# Mutations in a nanobody designed against a cupin domain protein

The target was an (S)-ureidoglycine aminohydrolase cupin domain-containing protein from Alphaproteobacteria.

Target sequence: MSNQTITRIDQNVPVIESDISSEKLVSGNAATKLWNAFSDSTEQFHVGQWSSEPCKLNVSYSENELCVLVEGTATIENQDGESWTYSEGDAFIIPAGFIGTWESVTAVRKIYAAFELA

Starting nanobody, numbered sequentially along the chain: EVQLVESGGGLVQPGGSLRLSCAASGFTFDYHEMSWVRQAPGKGLEWVATIFGNGDIAYYVDSVKGRFTISRDNAKKSLYLQMNSLRAEDTAVYYCARVSGGHEFGFDPEGFKHRGQGTLVTVSS

Structure prediction before any mutation:
Amino acid sequence: MSNQTITRIDQNVPVIESDISSEKLVSGNAATKLWNAFSDSTEQFHVGQWSSEPCKLNVSYSENELCVLVEGTATIENQDGESWTYSEGDAFIIPAGFIGTWESVTAVRKIYAAFELA
Amino acid sequence: EVQLVESGGGLVQPGGSLRLSCAASGFTFDYHEMSWVRQAPGKGLEWVATIFGNGDIAYYVDSVKGRFTISRDNAKKSLYLQMNSLRAEDTAVYYCARVSGGHEFGFDPEGFKHRGQGTLVTVSS
Repeated sequence: MSNQTITRIDQNVPVIESDISSEKLVSGNAATKLWNAFSDSTEQFHVGQWSSEPCKLNVSYSENELCVLVEGTATIENQDGESWTYSEGDAFIIPAGFIGTWESVTAVRKIYAAFELA
Repeated sequence: EVQLVESGGGLVQPGGSLRLSCAASGFTFDYHEMSWVRQAPGKGLEWVATIFGNGDIAYYVDSVKGRFTISRDNAKKSLYLQMNSLRAEDTAVYYCARVSGGHEFGFDPEGFKHRGQGTLVTVSS
């Protein structure tokens, strides 16, 4: 039996740098960074940090995702044109099935916790 | 359980066409982006195309742009790949794959683990 340990959610894990694909990128800078700190043994639960430069992108969610903004301002818009703007310190849920846009109004960094149904 | 069943592969001459189908079950189909990936003999998996859950956005590896069209029918829980102007290098086993997650990708935490048994496409004279 191995001992369970506590995982700090920070940037001390290997970073994954990638560009948002041109088909998903509506405008702005494609550069993103991801620090996935924890994935459970079922691979249904993932927690980490994500950052982007200012941009707007098309998004599609298969998982319920808690987002906590630690830097910057983001606007999320659904396909009906309804929008929500959040800033540093705000927490919100993007539910599974959501389709719309994410706009990083400024450079942003968030903590995410995501749960994928089996 | 997640199930994905591909069909429509076969032997075709260069320049020919094939339409691949994938029947999906065991998950909420329209929540997920779906992909086609392929594996040529002796090679690793290559991503081919992905389509958004509602079908509004699709994107492709450069080598198939203009020749392949990915589509889906959410009422039938089905994914399709129309392959035109086929070339010998398109010879591969083609897999239907479920994609999971949100806008963080870049990153596919499942790594195309949910895929079917594949359907063989052979392009030969």

All structures and outcomes below reflect computed predictions of the interface, not laboratory measurements.

Candidate 1. The predicted consequence of F52K+F107Y for complex formation was a large loss relative to the starting design. In the binder's CDR2, F52 had rested against target K24, N58, V59 and S60, whereas lysine only grazed target N58 and I99. In CDR3, F107 had lain against target I16, L34 and N36, and tyrosine found no stable contact. A positive charge near target K24 and a hydroxyl on a largely nonpolar patch may both have been unfavorable. Neither mutation was kept.

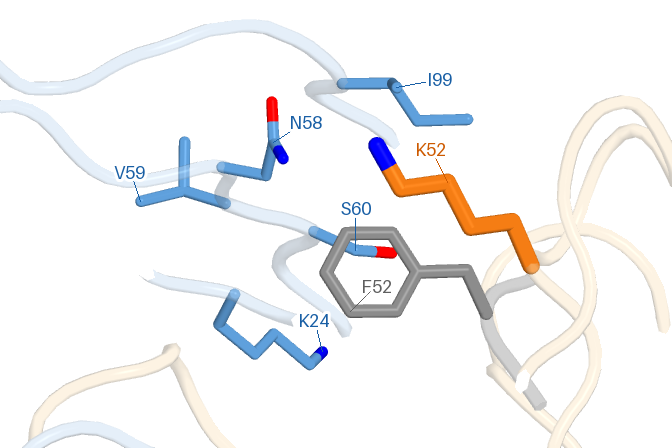
F52K beside target K24, N58, V59, S60 and I99, with the old side chain in gray, the new one in orange and target residues in blue. These views use one predicted model apiece and draw its polar contacts as dashes; some don't hold up in repeat predictions, and the text doesn't count them.

Candidate 2. The predicted affinity of Y31I+E33H sank far below that of the starting design. In the binder's CDR1, Y31 had covered target A96 and G97, while E33 had formed a salt bridge with target K24 and touched S60. The variant could not be placed reliably on the target, so its contacts offered no explanation. Loss of the charge pair or of the aromatic ring was a plausible cause, and the starting design was retained.

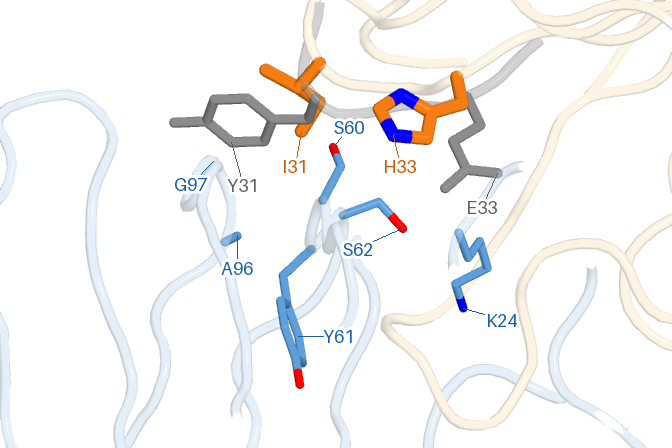
Y31I+E33H with target K24, S60, Y61, S62, A96 and G97.

Candidate 3. G53P was modelled as an affinity-enhancing change. Glycine at this CDR2 position had scarcely reached target S60, whereas proline sat against both S60 and I99. Its ring probably filled a small space and may also have stiffened the loop. Elsewhere, binder E110 no longer lay near the like charge of target E116. This candidate became the best design so far.

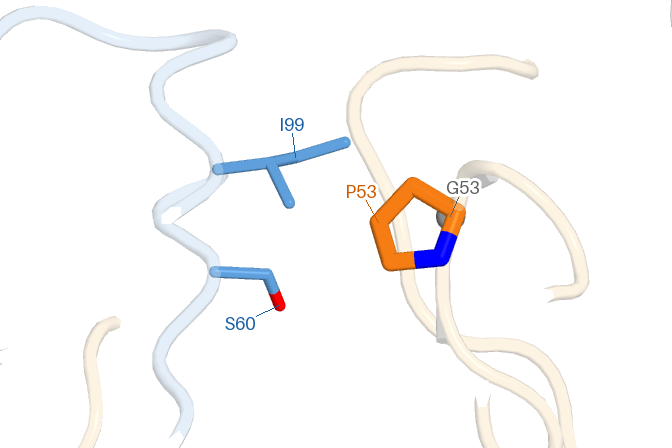
G53P with target S60 and I99.

Candidate 4. For P53H+I57K, the computed effect on complex formation was a large loss. Binder H53 preserved the contacts with target S60 and I99 and added a hydrogen bond to the backbone of G97. Binder K57, also in CDR2, met target N58 as isoleucine had. Further polar contacts appeared elsewhere, so the contacts did not explain the result. Losing the rigidity of proline or adding a positive charge may have been costly, and both mutations were discarded.

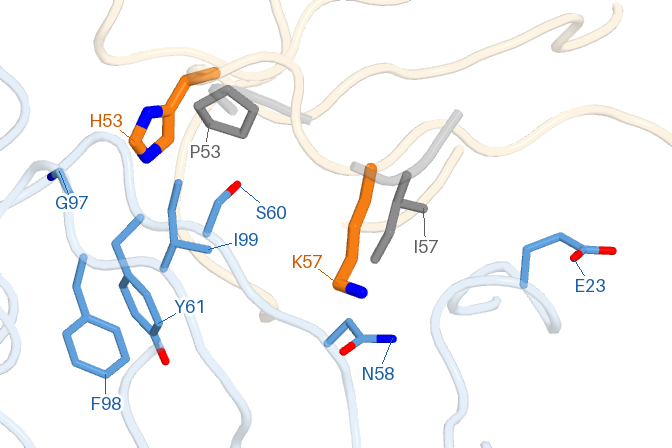
P53H+I57K with nearby target residues, including N58, S60, G97 and I99.

Candidate 5. The expected affinity of G101F+F105Y rose above that of the best design so far. In CDR3, binder G101 had hydrogen-bonded through its backbone to target S62. Phenylalanine instead lay against target N36, H46, Y112 and A114, with its backbone bonded to E116. Binder residue 105 moved from target L34 and H46 to W50, and formed hydrogen bonds with target T32, E65 and K110. Burial of the new ring at position 101 was a plausible source of the gain, although the mutations were not separated here. Both were carried forward.

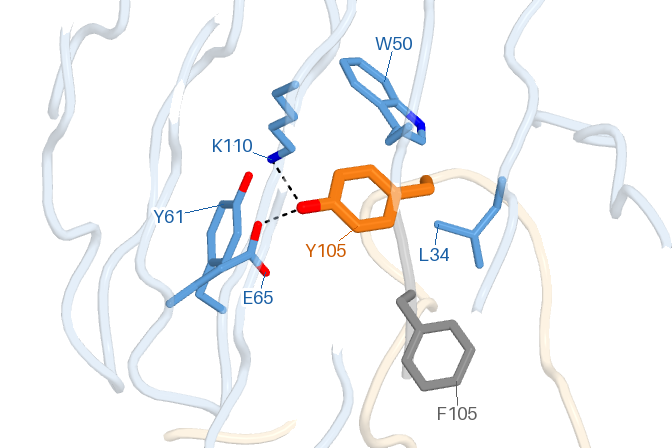
F105Y with target L34, W50, Y61, E65 and K110, the previous binder being superimposed on the new pose.

Candidate 6. Y59E+Y105F was predicted to enhance affinity. In CDR2, binder Y59 had touched target S21, E23 and K24; glutamate hydrogen-bonded to S21 and stayed against E23. The restored binder F105 gave up the bonds to target E65 and K110 and settled on I20, T32 and W50. Binder F101 also gained contact with target E63, and binder F107 with target N36 and H46. The hydrogen bonds of Y105 thus appeared dispensable, though neither mutation could be credited alone. The best design so far now carried G53P, Y59E and G101F.

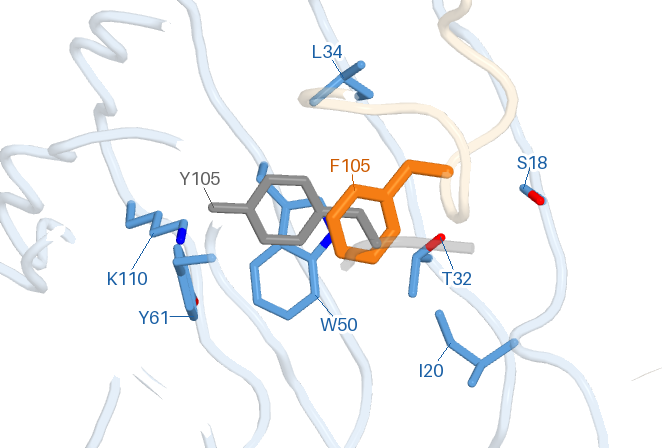
Y105F with nearby target residues, including I20, T32, W50 and K110.

Candidate 7. The modelled consequence of S100Y for complex formation was a loss. At this CDR3 position, serine and tyrosine both contacted target E116, so the larger side chain found no new partner. Binder Y31 lost target L117, and binder F105 slid from target I20 and T32 toward L34 and N36. The added bulk probably disturbed the seating of the loops, and serine was kept.

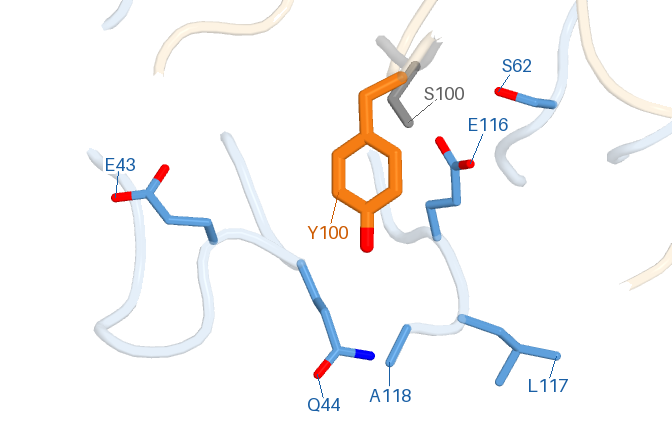
S100Y with target E43, Q44, S62, E116, L117 and A118.

Candidate 8. The computed affinity of E33Q+N54Y fell below that of the best design so far. Binder Q33 hydrogen-bonded to target K24 and S60 but, being neutral, could not preserve the salt bridge. In CDR2, binder Y54 kept the asparagine's contact with target I99 and added a hydrogen bond to Q79. Binder E59 formed its own salt bridge with target K24. The result suggested that the charge was more useful at position 33, although the bulky tyrosine may also have contributed. The pair was dropped.

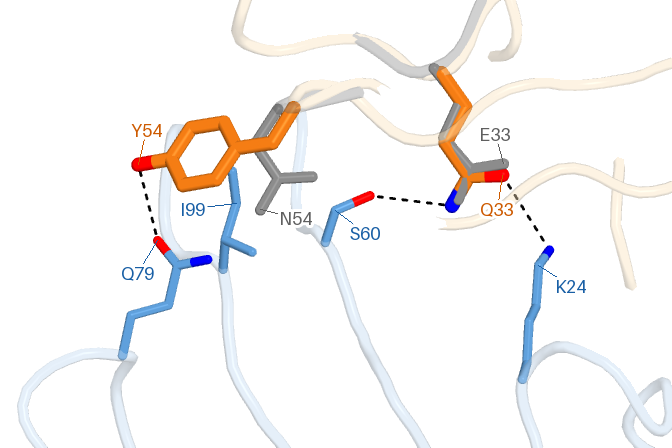
E33Q+N54Y with target K24, S60, Q79 and I99.

Candidate 9. F52Y+S100R was an affinity-reducing change in the prediction. Binder Y52 added hydrogen bonds to the target backbone at N58, V59 and S60 but lost the phenylalanine's contact with I99. Binder R100 formed a salt bridge with target E116, which serine had only touched, and bonded to the backbone of L117. These bonds may not have repaid the cost of stripping water from polar groups and accommodating larger side chains. Neither mutation was adopted.

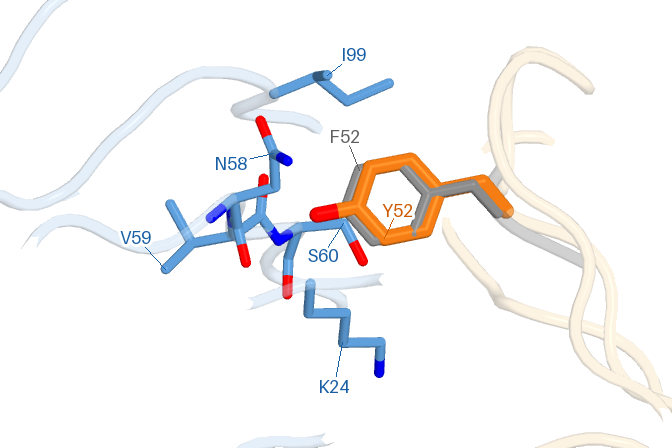
F52Y with target K24, N58, V59, S60 and I99.

Candidate 10. For H32Y+F101G, the expected effect on complex formation was a loss. In CDR1, binder Y32 retained the histidine's contact with target S62 and added a hydrogen bond to E116. Glycine at binder position 101 recovered its backbone bonding to target S62 but gave up the ring's contacts with H46, E63, Y112 and A114. The binder shifted, and its F107 left target I16 and L34. This was consistent with F101 anchoring CDR3, although an effect of H32Y could not be excluded. The best design so far was unchanged.

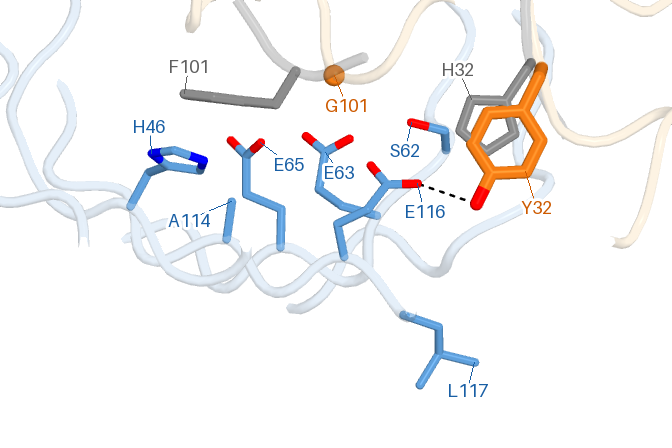
H32Y+F101G with nearby target residues, including H46, S62, E63, A114 and E116.

Candidate 11. The predicted affinity of Y31K+S100Q dropped below that of the best design so far. Binder Y31 had spanned target A96, G97 and L117, whereas lysine reached only G97. Binder Q100 made only marginal contact with target E116, despite being longer than serine. A flexible, charged side chain was probably a poor substitute for a ring on the nonpolar patch, though the glutamine may have shared the cost. Both mutations were set aside.

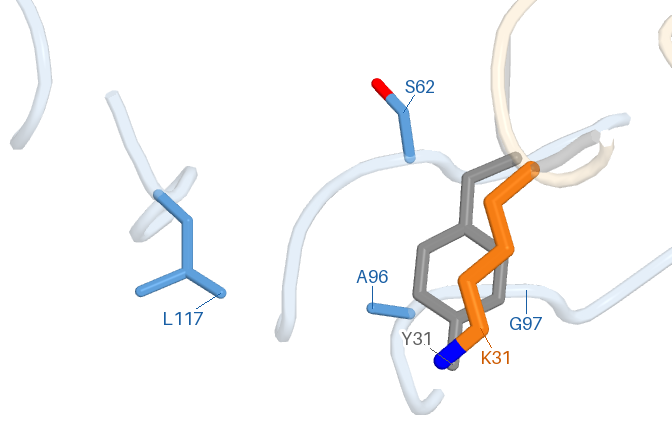
Y31K with target S62, A96, G97 and L117.

Candidate 12. E33W was modelled as a strongly affinity-reducing change. Tryptophan lay against target K24 and S60 and bonded to the S60 backbone, but the glutamate's salt bridge was gone. Binder F52 and P53 both lost target I99, suggesting that the large ring also displaced CDR2. A new salt bridge from binder E59 to target K24 again appeared insufficient to compensate, and E33 was retained.

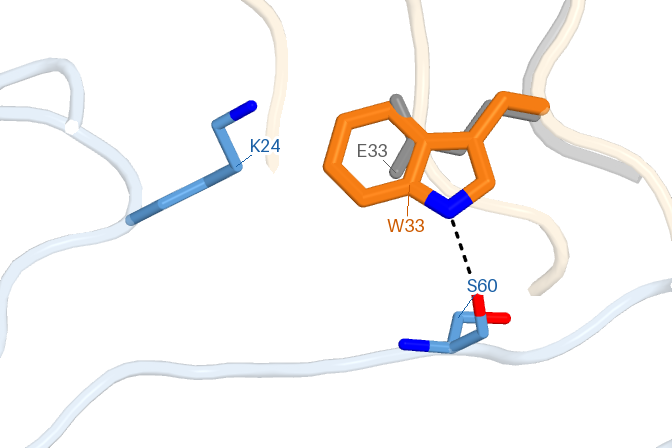
E33W with target K24 and S60.

Candidate 13. The computed consequence of E33P+F101V for complex formation was a large loss. Binder P33 only brushed target S60, with neither the glutamate's hydrogen bond there nor its salt bridge to K24. Binder V101 kept target H46, E63 and the backbone bond to E116, but fell short of Y112 and A114. Each mutation removed interactions from a different loop, so either could have been responsible. Neither was carried forward.

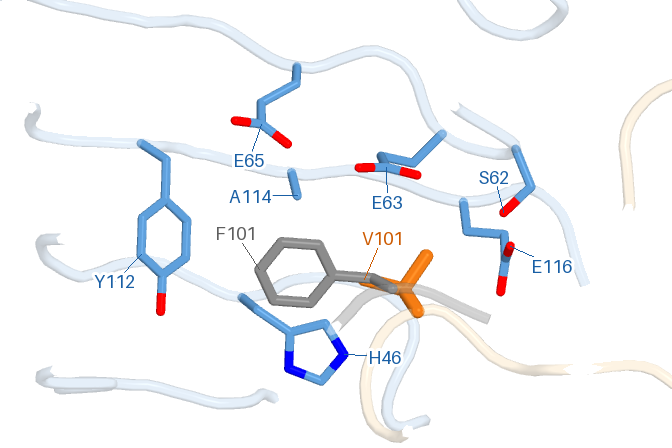
F101V with nearby target residues, including H46, E63, Y112, A114 and E116.

Candidate 14. The expected affinity of Y31F+S100T stayed about level with that of the best design so far. Binder F31 covered target A96, G97 and L117 just as tyrosine had, and binder T100 met target E116 as serine had. The ring at position 31 therefore seemed to matter more than its hydroxyl, and position 100 appeared to have room for an extra methyl group. With no clear gain, Y31 and S100 remained.

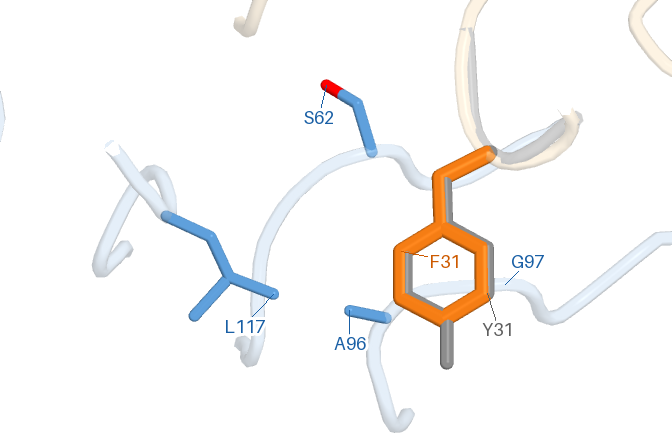
Y31F with target S62, A96, G97 and L117.

Candidate 15. P53M+S100N was predicted to reduce affinity sharply. Binder M53 extended beyond the proline's partners, target S60 and I99, to Y61 and G97, while binder N100 nearly lost contact with target E116. Binder Y31, F52 and F101 separated from target L117, I99 and E63, respectively. The methionine's longer reach may have come at the expense of the surrounding fit, but its effect was not isolated. The pair was discarded.

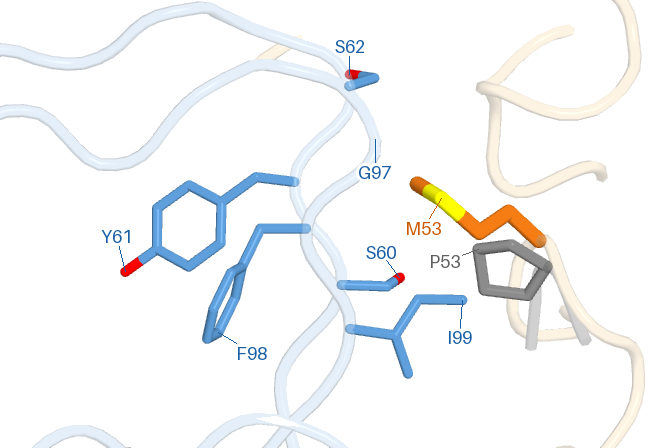
P53M with target S60, Y61, S62, G97, F98 and I99.

Candidate 16. For F52V, the modelled effect on complex formation was a large loss. Binder F52 had stretched across target K24, N58, V59, S60 and I99, whereas valine made only glancing contact with K24. Binder E33 also lost its hydrogen bond to target S60, and binder P53 lost target I99. Hydrophobicity alone thus seemed insufficient at a site that probably needed the breadth of the ring. F52 was kept.

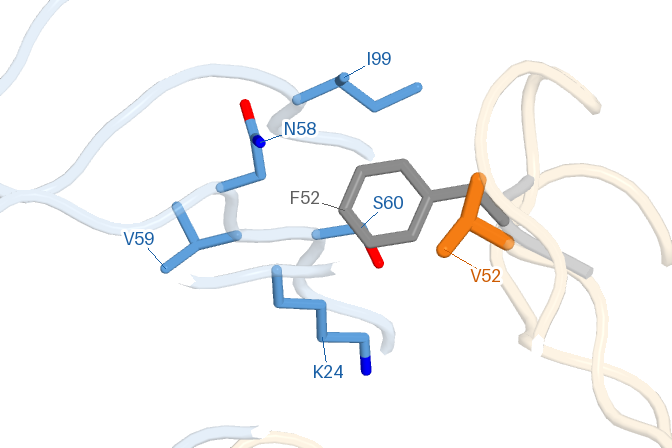
F52V with target K24, N58, V59, S60 and I99.

Candidate 17. The computed affinity of F105N remained roughly level with that of the best design so far. Binder F105 had rested on target I20, T32 and W50. Asparagine instead hydrogen-bonded to target T32, touched L34 and bonded through its backbone to S18. Polar contacts apparently made up for the lost ring, but brought no clear advantage, and the mutation was not adopted.

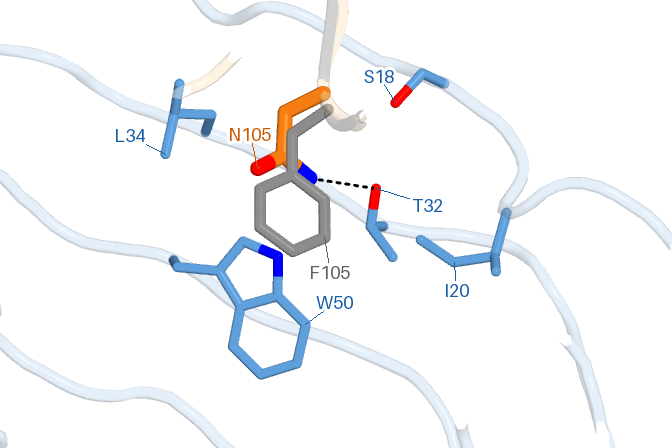
F105N with target S18, I20, T32, L34 and W50.

The best design overall was candidate 6, which differed from the start by G53P+Y59E+G101F. Its interface was modelled with confidence, and its predicted binding was far better than that of the starting nanobody.

Final sequence: EVQLVESGGGLVQPGGSLRLSCAASGFTFDYHEMSWVRQAPGKGLEWVATIFPNGDIAEYVDSVKGRFTISRDNAKKSLYLQMNSLRAEDTAVYYCARVSFGHEFGFDPEGFKHRGQGTLVTVSS

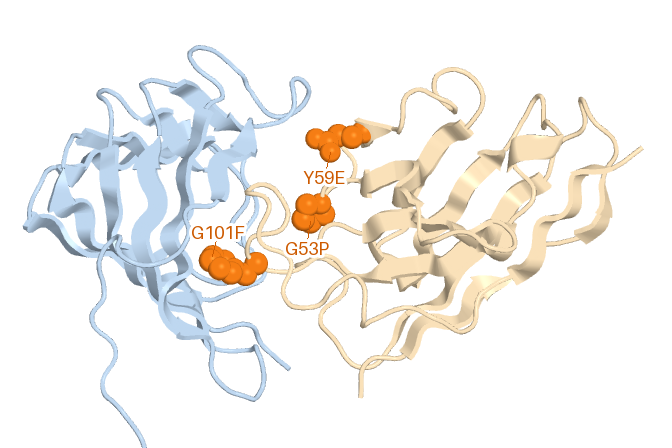
The final complex, with the target in pale blue, the binder in pale orange and side chains that differ from the start as orange spheres.

Taken together, the predictions favored a binder that met the target surface around K24, S60 and I99 with glutamate at position 33, phenylalanine at 52 and a compact, rigid proline at 53. Single mutations supported each of these choices. Paired mutations also pointed to phenylalanine at 101 against target H46, Y112 and A114, an aromatic ring at 31 over target A96, G97 and L117, and, less directly, glutamate at 59 near target S21 and phenylalanine at 107 on target I16 and L34. Binder position 100 was best left as a small serine or threonine, while 105 accepted either phenylalanine or asparagine.

The predictions disfavored removing the binder's charge at 33, replacing its rings at 31, 52 or 101 with nonaromatic residues, and placing long or bulky side chains at 53 or 100. Additional hydrogen bonds and salt bridges often appeared in candidates predicted to bind less well, so preserving the close fit of the loops seemed a better guide than adding polar contacts.